# Side-chain requirements of a nanobody against a DUF2007 protein

The target was a DUF2007 domain-containing protein from a Deltaproteobacteria bacterium, and the sequence used may represent a single domain of it. Its binding site consisted of helical surfaces from the early and late parts of the chain, together with the C-terminal tail.

Target sequence: MKRVTVLDNRFEADVFSDALSKEGIPHLVRSFEDTAYDGIYVSQKGWGEILVYEEHFERAKEIIEEARRGFD

Starting nanobody (VHH) sequence: QVQLAESGGGLVQAGGSLRLSCAASGRYSVPNAIGWFRQAPGKERDFVAGISGSRGDTYYADSVKGRFTITRDNYKNTLYLQMDSLKPEDTAVYYCKGYWLDPRTGRPFSVWGQGTLVTVSS

Predicted complex (target, then binder):
């Protein structure tokens, strides 16, 4: 599977996953979690990622770009 | 076409409260997801809070958890952000952004509001 995007937060994860599911594109959402030791955390770059199979990569990328593009 | 209109911004003292509103108008319907973002001068637009998914799950940036509350009135097609215990670092233009799936095509689209200024004085 290939990373189609990095996610900045859980809100984006939910939004983009819903859009991909509506298009019937199999995908995996992975969050970058730390092991919690009574408040000890390791800094993360972004919240997580979305992965798709290579055959879906270009279509998935288009769907996410459409969702991100905001009309004014 | 869909339009979003924010209101409720203004000048408030630190420790005070404001309630922002974001009304959706035009062709239609409750967005599949909707949220608040803010942009301080010279900075990137940052996520504040959002409601997404069929279950209406809520999400908050760490910097606002416990102080801000997001709610939605689907009857009025309006999103609210209750902002309590405001701090000078909350000063920004606040934007709402909605996400829809086109009911005919299933393709996603999103729309930004025009923004409303919140200024928190010390």
């Amino acid at each position: 599977m290939k990373r189609v995007t990095v996610l900045d937060n859980r809100f984006e994860a939910d939004v983009f996953s819903d859009a991909l599911s509506k298009e019937g594109i199999p995908h995996l959402v992975r969050s970058f979690e730390d092991t919690a030791y009574d408040g000890i955390y390791v800094s993360q770059k972004g919240w997580g990622e979305i992965l798709v199979y290579e055959e879906h990569f270009e279509r998935a990328k288009e769907i996410i770009e459409e969702a991100r593009r905001g009309f004014d | 076409q869909v339009q979003l209109a924010e209101s409720g911004g203004g000048l408030v003292q630190a420790g005070g409260s404001l309630r922002l509103s974001c009304a959706a108008s035009g062709r239609y319907s409750v967005p599949n997801a909707i949220g608040w973002f803010r942009q301080a001068p010279g900075k990137e637009r940052d996520f504040v809070a959002g409601i997404s998914g069929s279950r209406g799950d809520t999400y908050y940036a760490d910097s606002v958890k416990g102080r801000f509350t997001i709610t939605r009135d689907n009857y009025k097609n309006t999103l609210y952000l209750q902002m309590d215990s405001l701090k000078p670092e909350d000063t920004a233009v606040y934007y709402c952004k909605g996400y829809w799936l086109d009911p005919r095509t299933g393709r996603p689209f999103s729309v930004w509001g025009q923004g409303t200024l919140v200024t928190v004085s010390s």

Residues are numbered sequentially along each chain, without an antibody numbering scheme. None of the binders was made or assayed, and all structures and binding effects are predictions.

In the starting model, the binder's Ala33, Phe47, Ser52, Tyr59 and Tyr99 gathered around target Phe11. CDR3 lay across target Ala19, Lys22, Ile63, Glu66 and Ala67, while binder Ser110 and Trp112 formed backbone hydrogen bonds with Phe71 in the target's tail. A script chose each edit and applied it to the best design so far.

## 1. Aspartate 57 to phenylalanine

The mutant with aspartate 57 changed to phenylalanine was predicted to bind far less strongly than the starting design. In CDR2, Asp57 had sat close to the like-charged target Asp14. Phenylalanine removed that apparent repulsion but added a bulky ring, and the complex could no longer be modelled reliably. The contacts did not explain the loss.

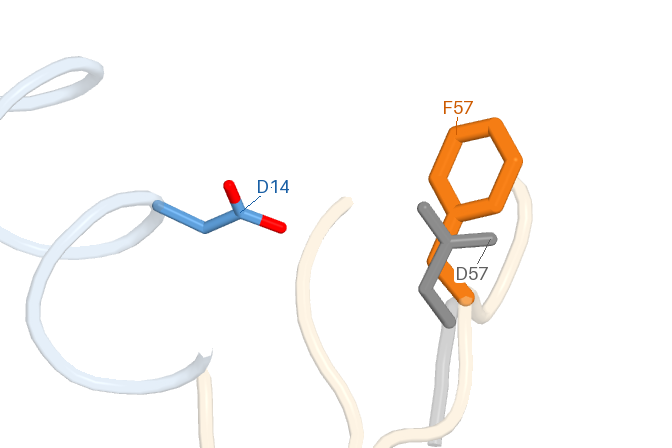
Aspartate 57 to phenylalanine beside target Asp14, with the old side chain in gray, the new one in orange and target residues in blue. The close-ups each come from a single predicted structure, whose polar contacts are dashed; only those that persist from model to model count as bonds in the text.

## 2. Tyrosine 59 to asparagine

For tyrosine 59 to asparagine, the prediction was that binding deteriorated sharply. This CDR2 tyrosine had rested against target Arg10, Phe11 and Asp14 and formed a hydrogen bond with Asp14. No dependable pose emerged for the mutant. Asparagine can also donate hydrogen bonds, but it presumably lacked the reach and broad surface of the ring.

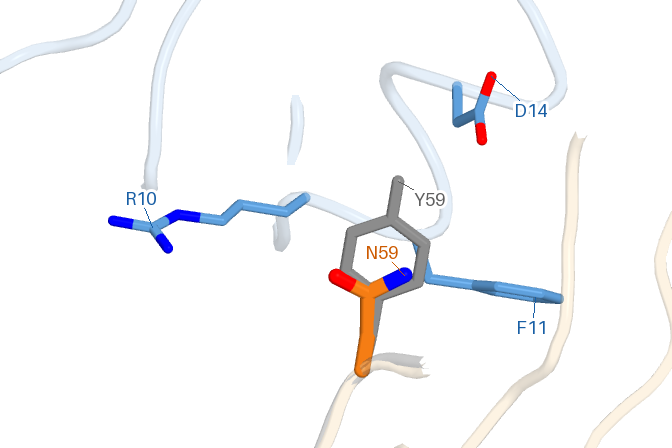
Tyrosine 59 to asparagine, with the mutant laid onto the earlier pose beside target Arg10, Phe11 and Asp14.

## 3. Tyrosine 59 to glycine

Against the best design so far, tyrosine 59 to glycine was predicted to leave the nanobody a much poorer binder. Glycine offered no side chain to cover target Arg10 and Phe11 or to bond with Asp14, and the binder's placement became uncertain. Added backbone flexibility may have compounded the loss.

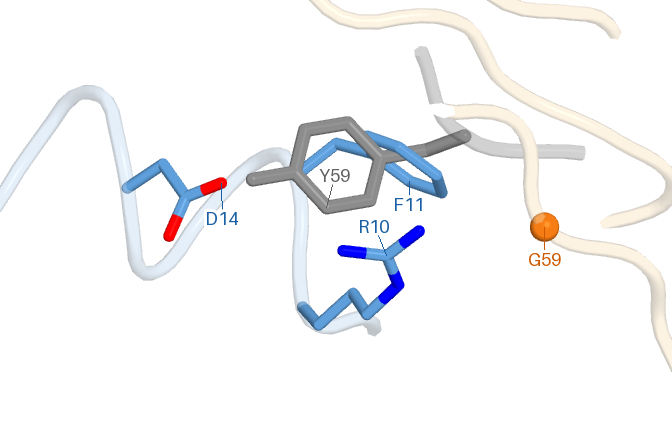
Tyrosine 59 to glycine, shown with target Arg10, Phe11 and Asp14.

## 4. Glycine 106 to phenylalanine

Glycine 106 was changed to phenylalanine, and severe impairment of predicted binding followed. This CDR3 glycine had only grazed target Lys22 and Glu23, and the mutant had no well-defined pose. With so little contact to lose, the cause may have been crowding by the ring or a loop conformation that depended on glycine.

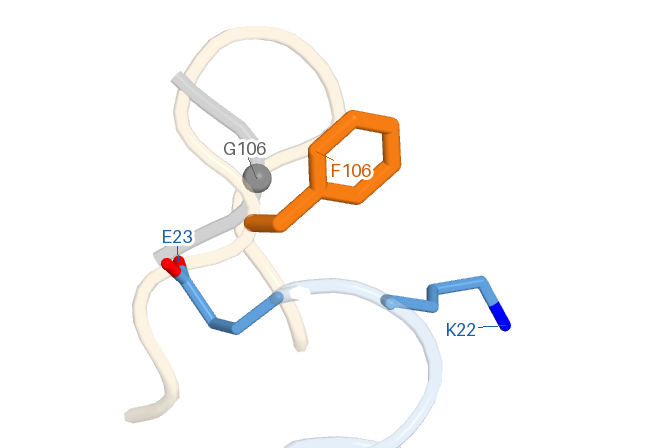
Glycine 106 to phenylalanine, shown with target Lys22 and Glu23.

## 5. Leucine 101 to glutamate

The mutant with leucine 101 changed to glutamate was predicted to bind far more strongly. In CDR3, the leucine had lain against target Ala19 and Lys22. Glutamate gave up the Ala19 contact but stayed against Lys22 and formed a salt bridge with it, while the binder's framework Phe37 gained contact with target Phe11.

Lysine has a hydrocarbon stem and a charged tip, and glutamate plausibly suited it by engaging both, whereas leucine could complement only the stem. The edit was carried forward, and this mutant became the best design so far.

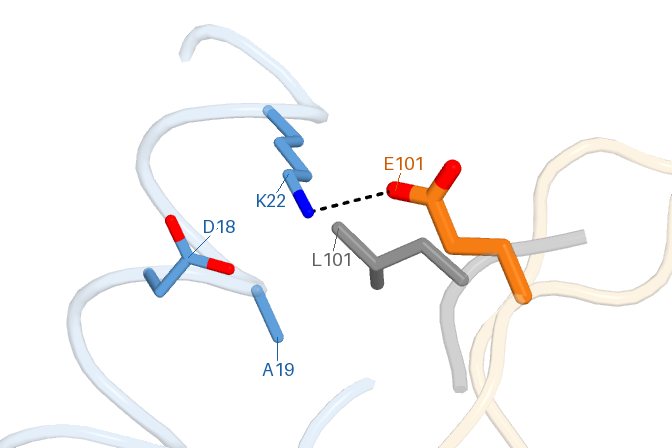
Leucine 101 to glutamate, shown with target Asp18, Ala19 and Lys22.

## 6. Lysine 97 to serine

For lysine 97 to serine, the computed result was a steep deterioration in binding relative to the Glu101 design. Lys97, in CDR3, had donated a hydrogen bond to the backbone of target Arg68. The mutant could not be placed with confidence, and serine was probably too short to span the same gap.

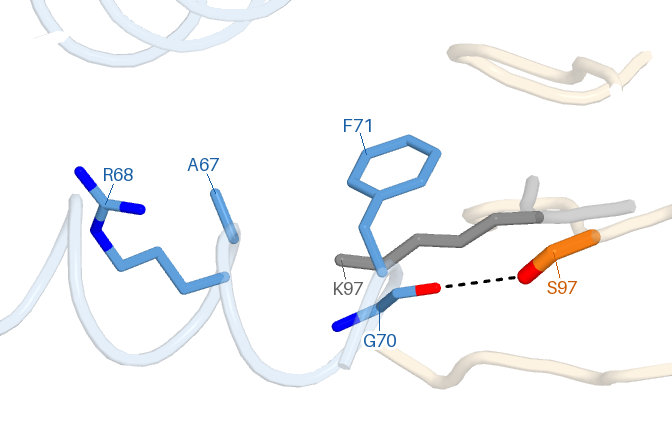
Lysine 97 to serine, shown with target Ala67, Arg68, Gly70 and Phe71.

## 7. Serine 52 to glutamine

Compared with the best design so far, serine 52 to glutamine was predicted to give a much poorer binder. The CDR2 serine had touched target Phe11 and formed a hydrogen bond with Asp14. Glutamine kept the Phe11 contact but bonded to target Asp18 instead.

Elsewhere, binder Phe37 parted from target Phe11, and binder Tyr99 from target Ala67. The new, neutral hydrogen bond apparently failed to repay these losses, even though binder Asp57 no longer lay near the negative charge of target Asp14.

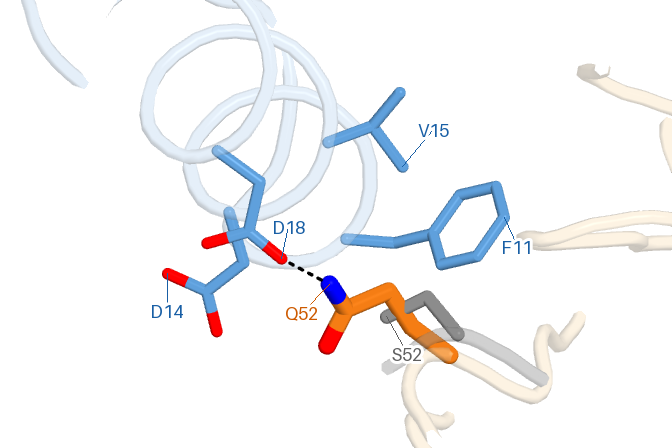
Serine 52 to glutamine, shown with target Phe11, Asp14, Val15 and Asp18.

## 8. Tyrosine 59 to asparagine, with Glu101

Tyrosine 59 was changed to asparagine, this time in the Glu101 design, and the modelled consequence was a large impairment of binding. As before, no trustworthy pose was obtained. The salt bridge gained in CDR3 evidently could not substitute for the tyrosine's contacts with target Arg10, Phe11 and Asp14.

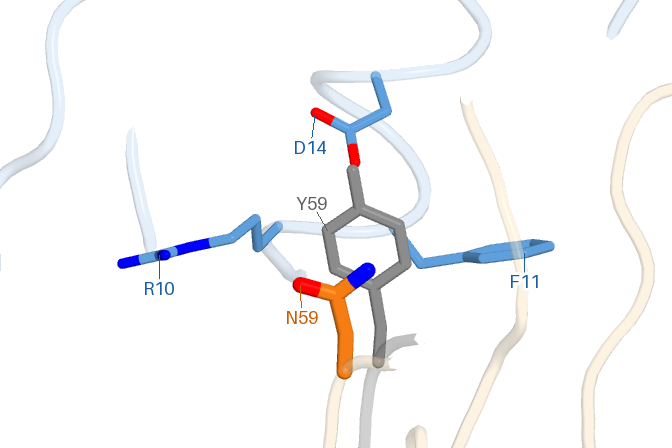
Tyrosine 59 to asparagine, shown with target Arg10, Phe11 and Asp14.

## 9. Phenylalanine 109 to leucine

With phenylalanine 109 changed to leucine, the nanobody was expected to bind much less strongly. The CDR3 phenylalanine had made only glancing contact with target Glu66 and Phe71, whereas leucine settled against Phe71. However, the binder's framework Trp112 lost both its contact with target Gly70 and its backbone hydrogen bond with Phe71. Binder Asp57 also drew away from target Asp14. Closer local packing thus seemed to come at the expense of backbone pairing with the tail.

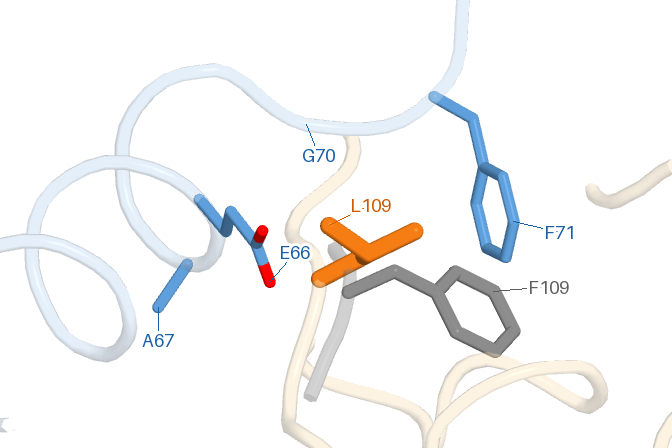
Phenylalanine 109 to leucine, shown with target Glu66, Ala67, Gly70 and Phe71.

## 10. Lysine 97 to arginine

The prediction for lysine 97 to arginine was that binding deteriorated greatly. Arginine preserved the hydrogen bond to the backbone of target Arg68, added another to that of Ala67, and leaned against Arg68. Binder Trp112, however, lost contact with target Gly70. The larger head group may have disturbed the tail, although the contacts did not account for so large a decline.

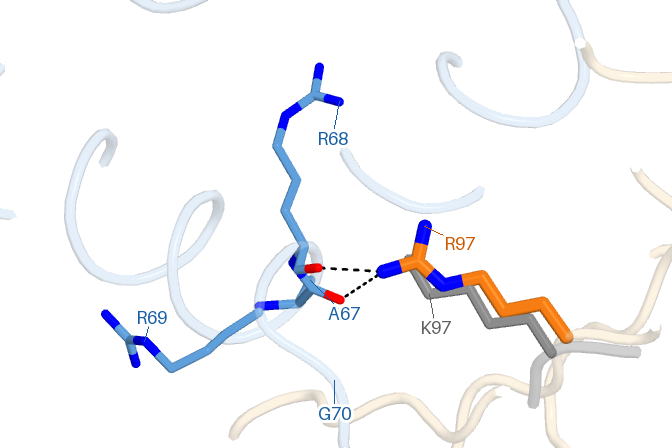
Lysine 97 to arginine, shown with target Ala67, Arg68, Arg69 and Gly70.

## 11. Glycine 106 to proline

Against the best design so far, glycine 106 to proline was predicted to make the nanobody a far poorer binder. The glycine had merely brushed target Glu23, yet the mutant yielded no convincing complex. Since proline and phenylalanine both fared badly here, the loop may have needed glycine's small size or its access to unusual backbone angles.

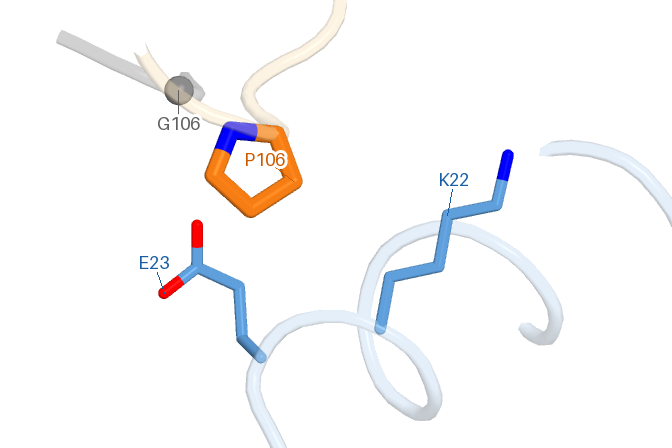
Glycine 106 to proline, shown with target Lys22 and Glu23.

## 12. Glycine 50 to serine

Glycine 50 was changed to serine, and what followed was an impairment of predicted binding. The CDR2 glycine had scarcely reached target Phe11. Serine formed a hydrogen bond with target Asp14, but the pose shifted, and binder Ser52 lost its own bond to Asp14 and its contact with Phe11.

Binder Phe37 now met target Asn9, and binder Phe47 met target Arg10. The like-charge pairing of binder Asp57 with target Asp14 gave way to one between binder Asp62 and target Glu33. The added hydroxyl appeared to displace existing interactions more than it supplemented them.

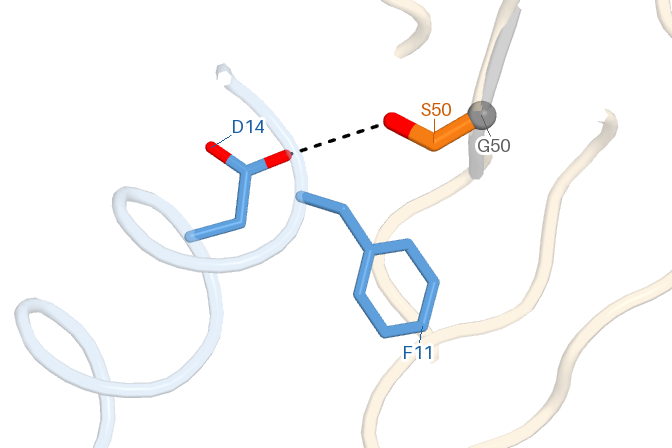
Glycine 50 to serine, with the old binder laid onto the new pose beside target Phe11 and Asp14.

## 13. Proline 108 to aspartate

The mutant with proline 108 changed to aspartate was computed to bind far less strongly. This CDR3 proline had sat on the nonpolar patch formed by target Ile63 and Ala67. The mutant adopted a different pose, in which the aspartate only skimmed target Arg10. The cost of burying a carboxylate against hydrocarbon probably disfavored the original arrangement.

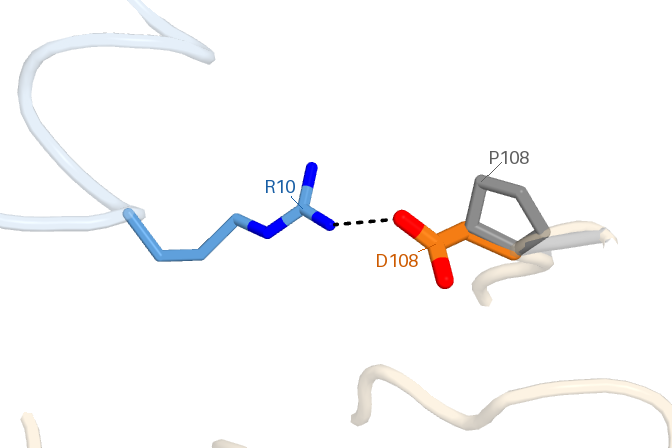
Proline 108 to aspartate, with the old binder laid onto the new pose beside target Arg10.

## 14. Arginine 107 to glutamate

For arginine 107 to glutamate, computed binding deteriorated severely. The CDR3 arginine had lain along target Glu66 and formed salt bridges with it and with Glu62. After the charge reversal, no reliable pose was found, consistent with attraction turning into repulsion on this acidic face of the helix.

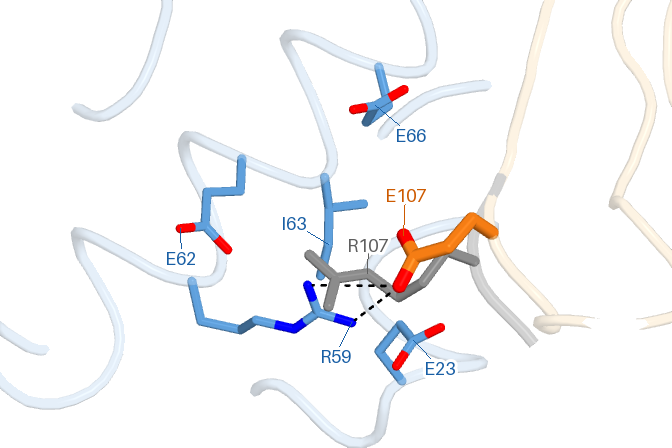
Arginine 107 to glutamate, shown with target Glu23, Arg59, Glu62, Ile63 and Glu66.

## 15. Proline 108 to asparagine

Relative to the best design so far, proline 108 to asparagine was predicted to produce a much poorer binder. Where proline had fitted against target Ile63 and Ala67, asparagine made only marginal contact with Ala19, Ile63 and Glu66. Binder Phe37 also lost contact with target Phe11. Because asparagine is neutral, charge alone could not explain both results at this position, which seemed to favor proline's nonpolar ring, its rigidity, or both.

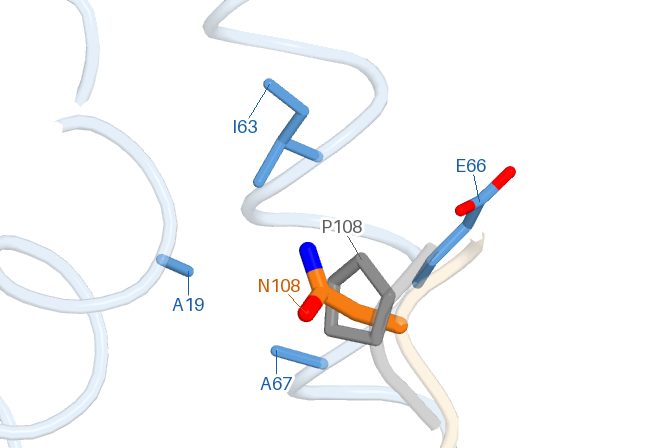
Proline 108 to asparagine, shown with target Ala19, Ile63, Glu66 and Ala67.

## 16. Tyrosine 59 to methionine

Tyrosine 59 was changed to methionine, with a major impairment of binding as the predicted consequence. The mutant's position on the target remained unresolved. Methionine is sizeable and hydrophobic, but it has neither a flat ring to set against target Arg10 and Phe11 nor a hydroxyl for Asp14. Together with asparagine and glycine, it suggested that tyrosine's combination of features mattered.

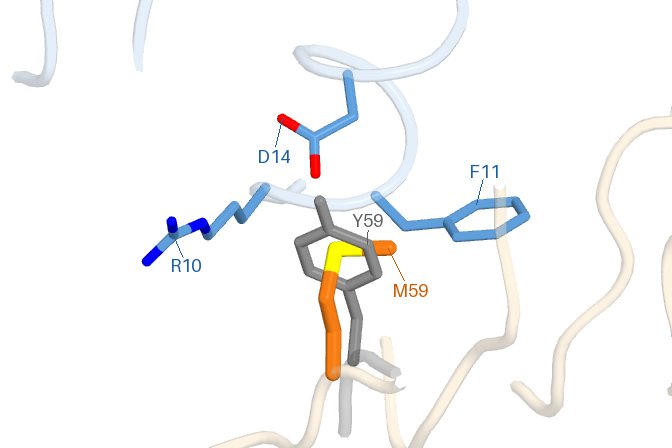
Tyrosine 59 to methionine, shown with target Arg10, Phe11 and Asp14.

## 17. Serine 52 to lysine

The mutant with serine 52 changed to lysine was predicted to bind more strongly than the Glu101 design. Lysine gave up the serine's contact with target Phe11 and its hydrogen bond to Asp14, extending instead along Asp14 and Val15 to form a salt bridge with Asp18. Glutamine had also reached Asp18, so the positive charge was a likely source of the benefit.

Target Glu12 also became engaged, gaining a salt bridge with binder Lys97, a hydrogen bond with Tyr99 and contact with Phe37, which left target Phe11. Binder Tyr99 lost contact with target Ala67, and binder Asp57 no longer sat near target Asp14. The edit was carried forward alongside Glu101.

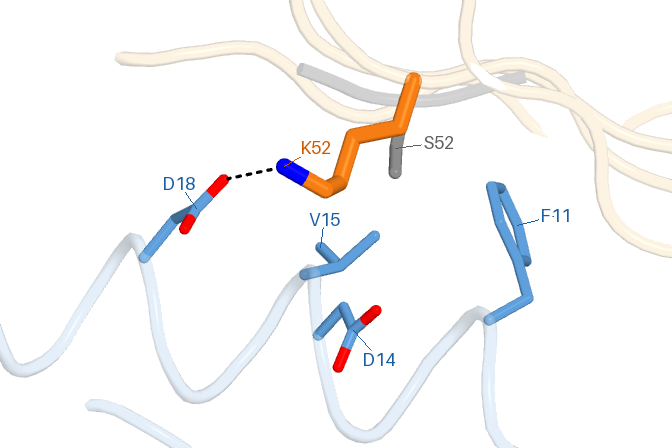
Serine 52 to lysine, shown with target Phe11, Asp14, Val15 and Asp18.

## 18. Lysine 52 to tyrosine

For lysine 52 to tyrosine, the prediction was that binding deteriorated. Tyrosine spread over target Phe11, Asp14, Val15 and Asp18 but could not retain the salt bridge to Asp18. Broader packing was apparently worth less than a complementary charge on this acidic surface, and lysine was kept.

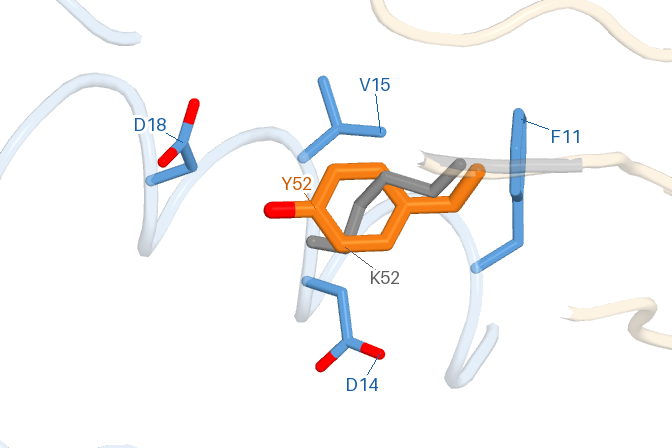
Lysine 52 to tyrosine, shown with target Phe11, Asp14, Val15 and Asp18.

## The final design and the preferences of the target

The best design overall was mutant 17, which combined leucine 101 to glutamate with serine 52 to lysine. It was predicted to bind far better than the starting nanobody, and its interface was modelled with confidence.

Final sequence: QVQLAESGGGLVQAGGSLRLSCAASGRYSVPNAIGWFRQAPGKERDFVAGIKGSRGDTYYADSVKGRFTITRDNYKNTLYLQMDSLKPEDTAVYYCKGYWEDPRTGRPFSVWGQGTLVTVSS

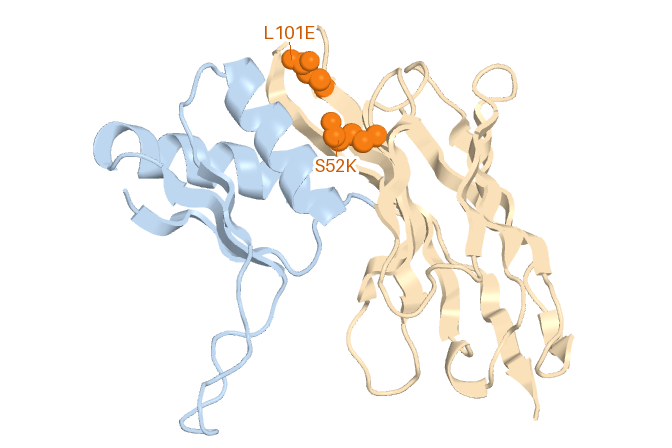
The whole final complex, with the target in pale blue, the binder in pale orange and the side chains that differ from the start as orange spheres.

The predictions favored a binder whose charges complemented the target's helices: lysine at position 52 for target Asp18, glutamate at 101 for target Lys22, and arginine at 107 for target Glu66. At position 97 they favored lysine, which reached target Glu12 and the backbone of Arg68 in the final model.

Among the uncharged residues, they favored tyrosine at 59 against target Arg10, Phe11 and Asp14, and proline at 108 on target Ala19, Ile63 and Ala67. Binder Ala33, Phe47 and Tyr99 also surrounded target Phe11, while Ser110, Val111 and Trp112 held the target's tail, although none of these positions was varied.

The edits to avoid, on these predictions, were polar replacements for Pro108, charge reversal at 107, loss of Tyr59, and glutamine or tyrosine at 52. Residues with slight or seemingly unfavorable contacts, namely Gly50, Asp57, Gly106 and Phe109, were also preferred to the replacements tried. Even conservative edits that added local contacts were disfavored where Trp112 lost contact with the target's tail.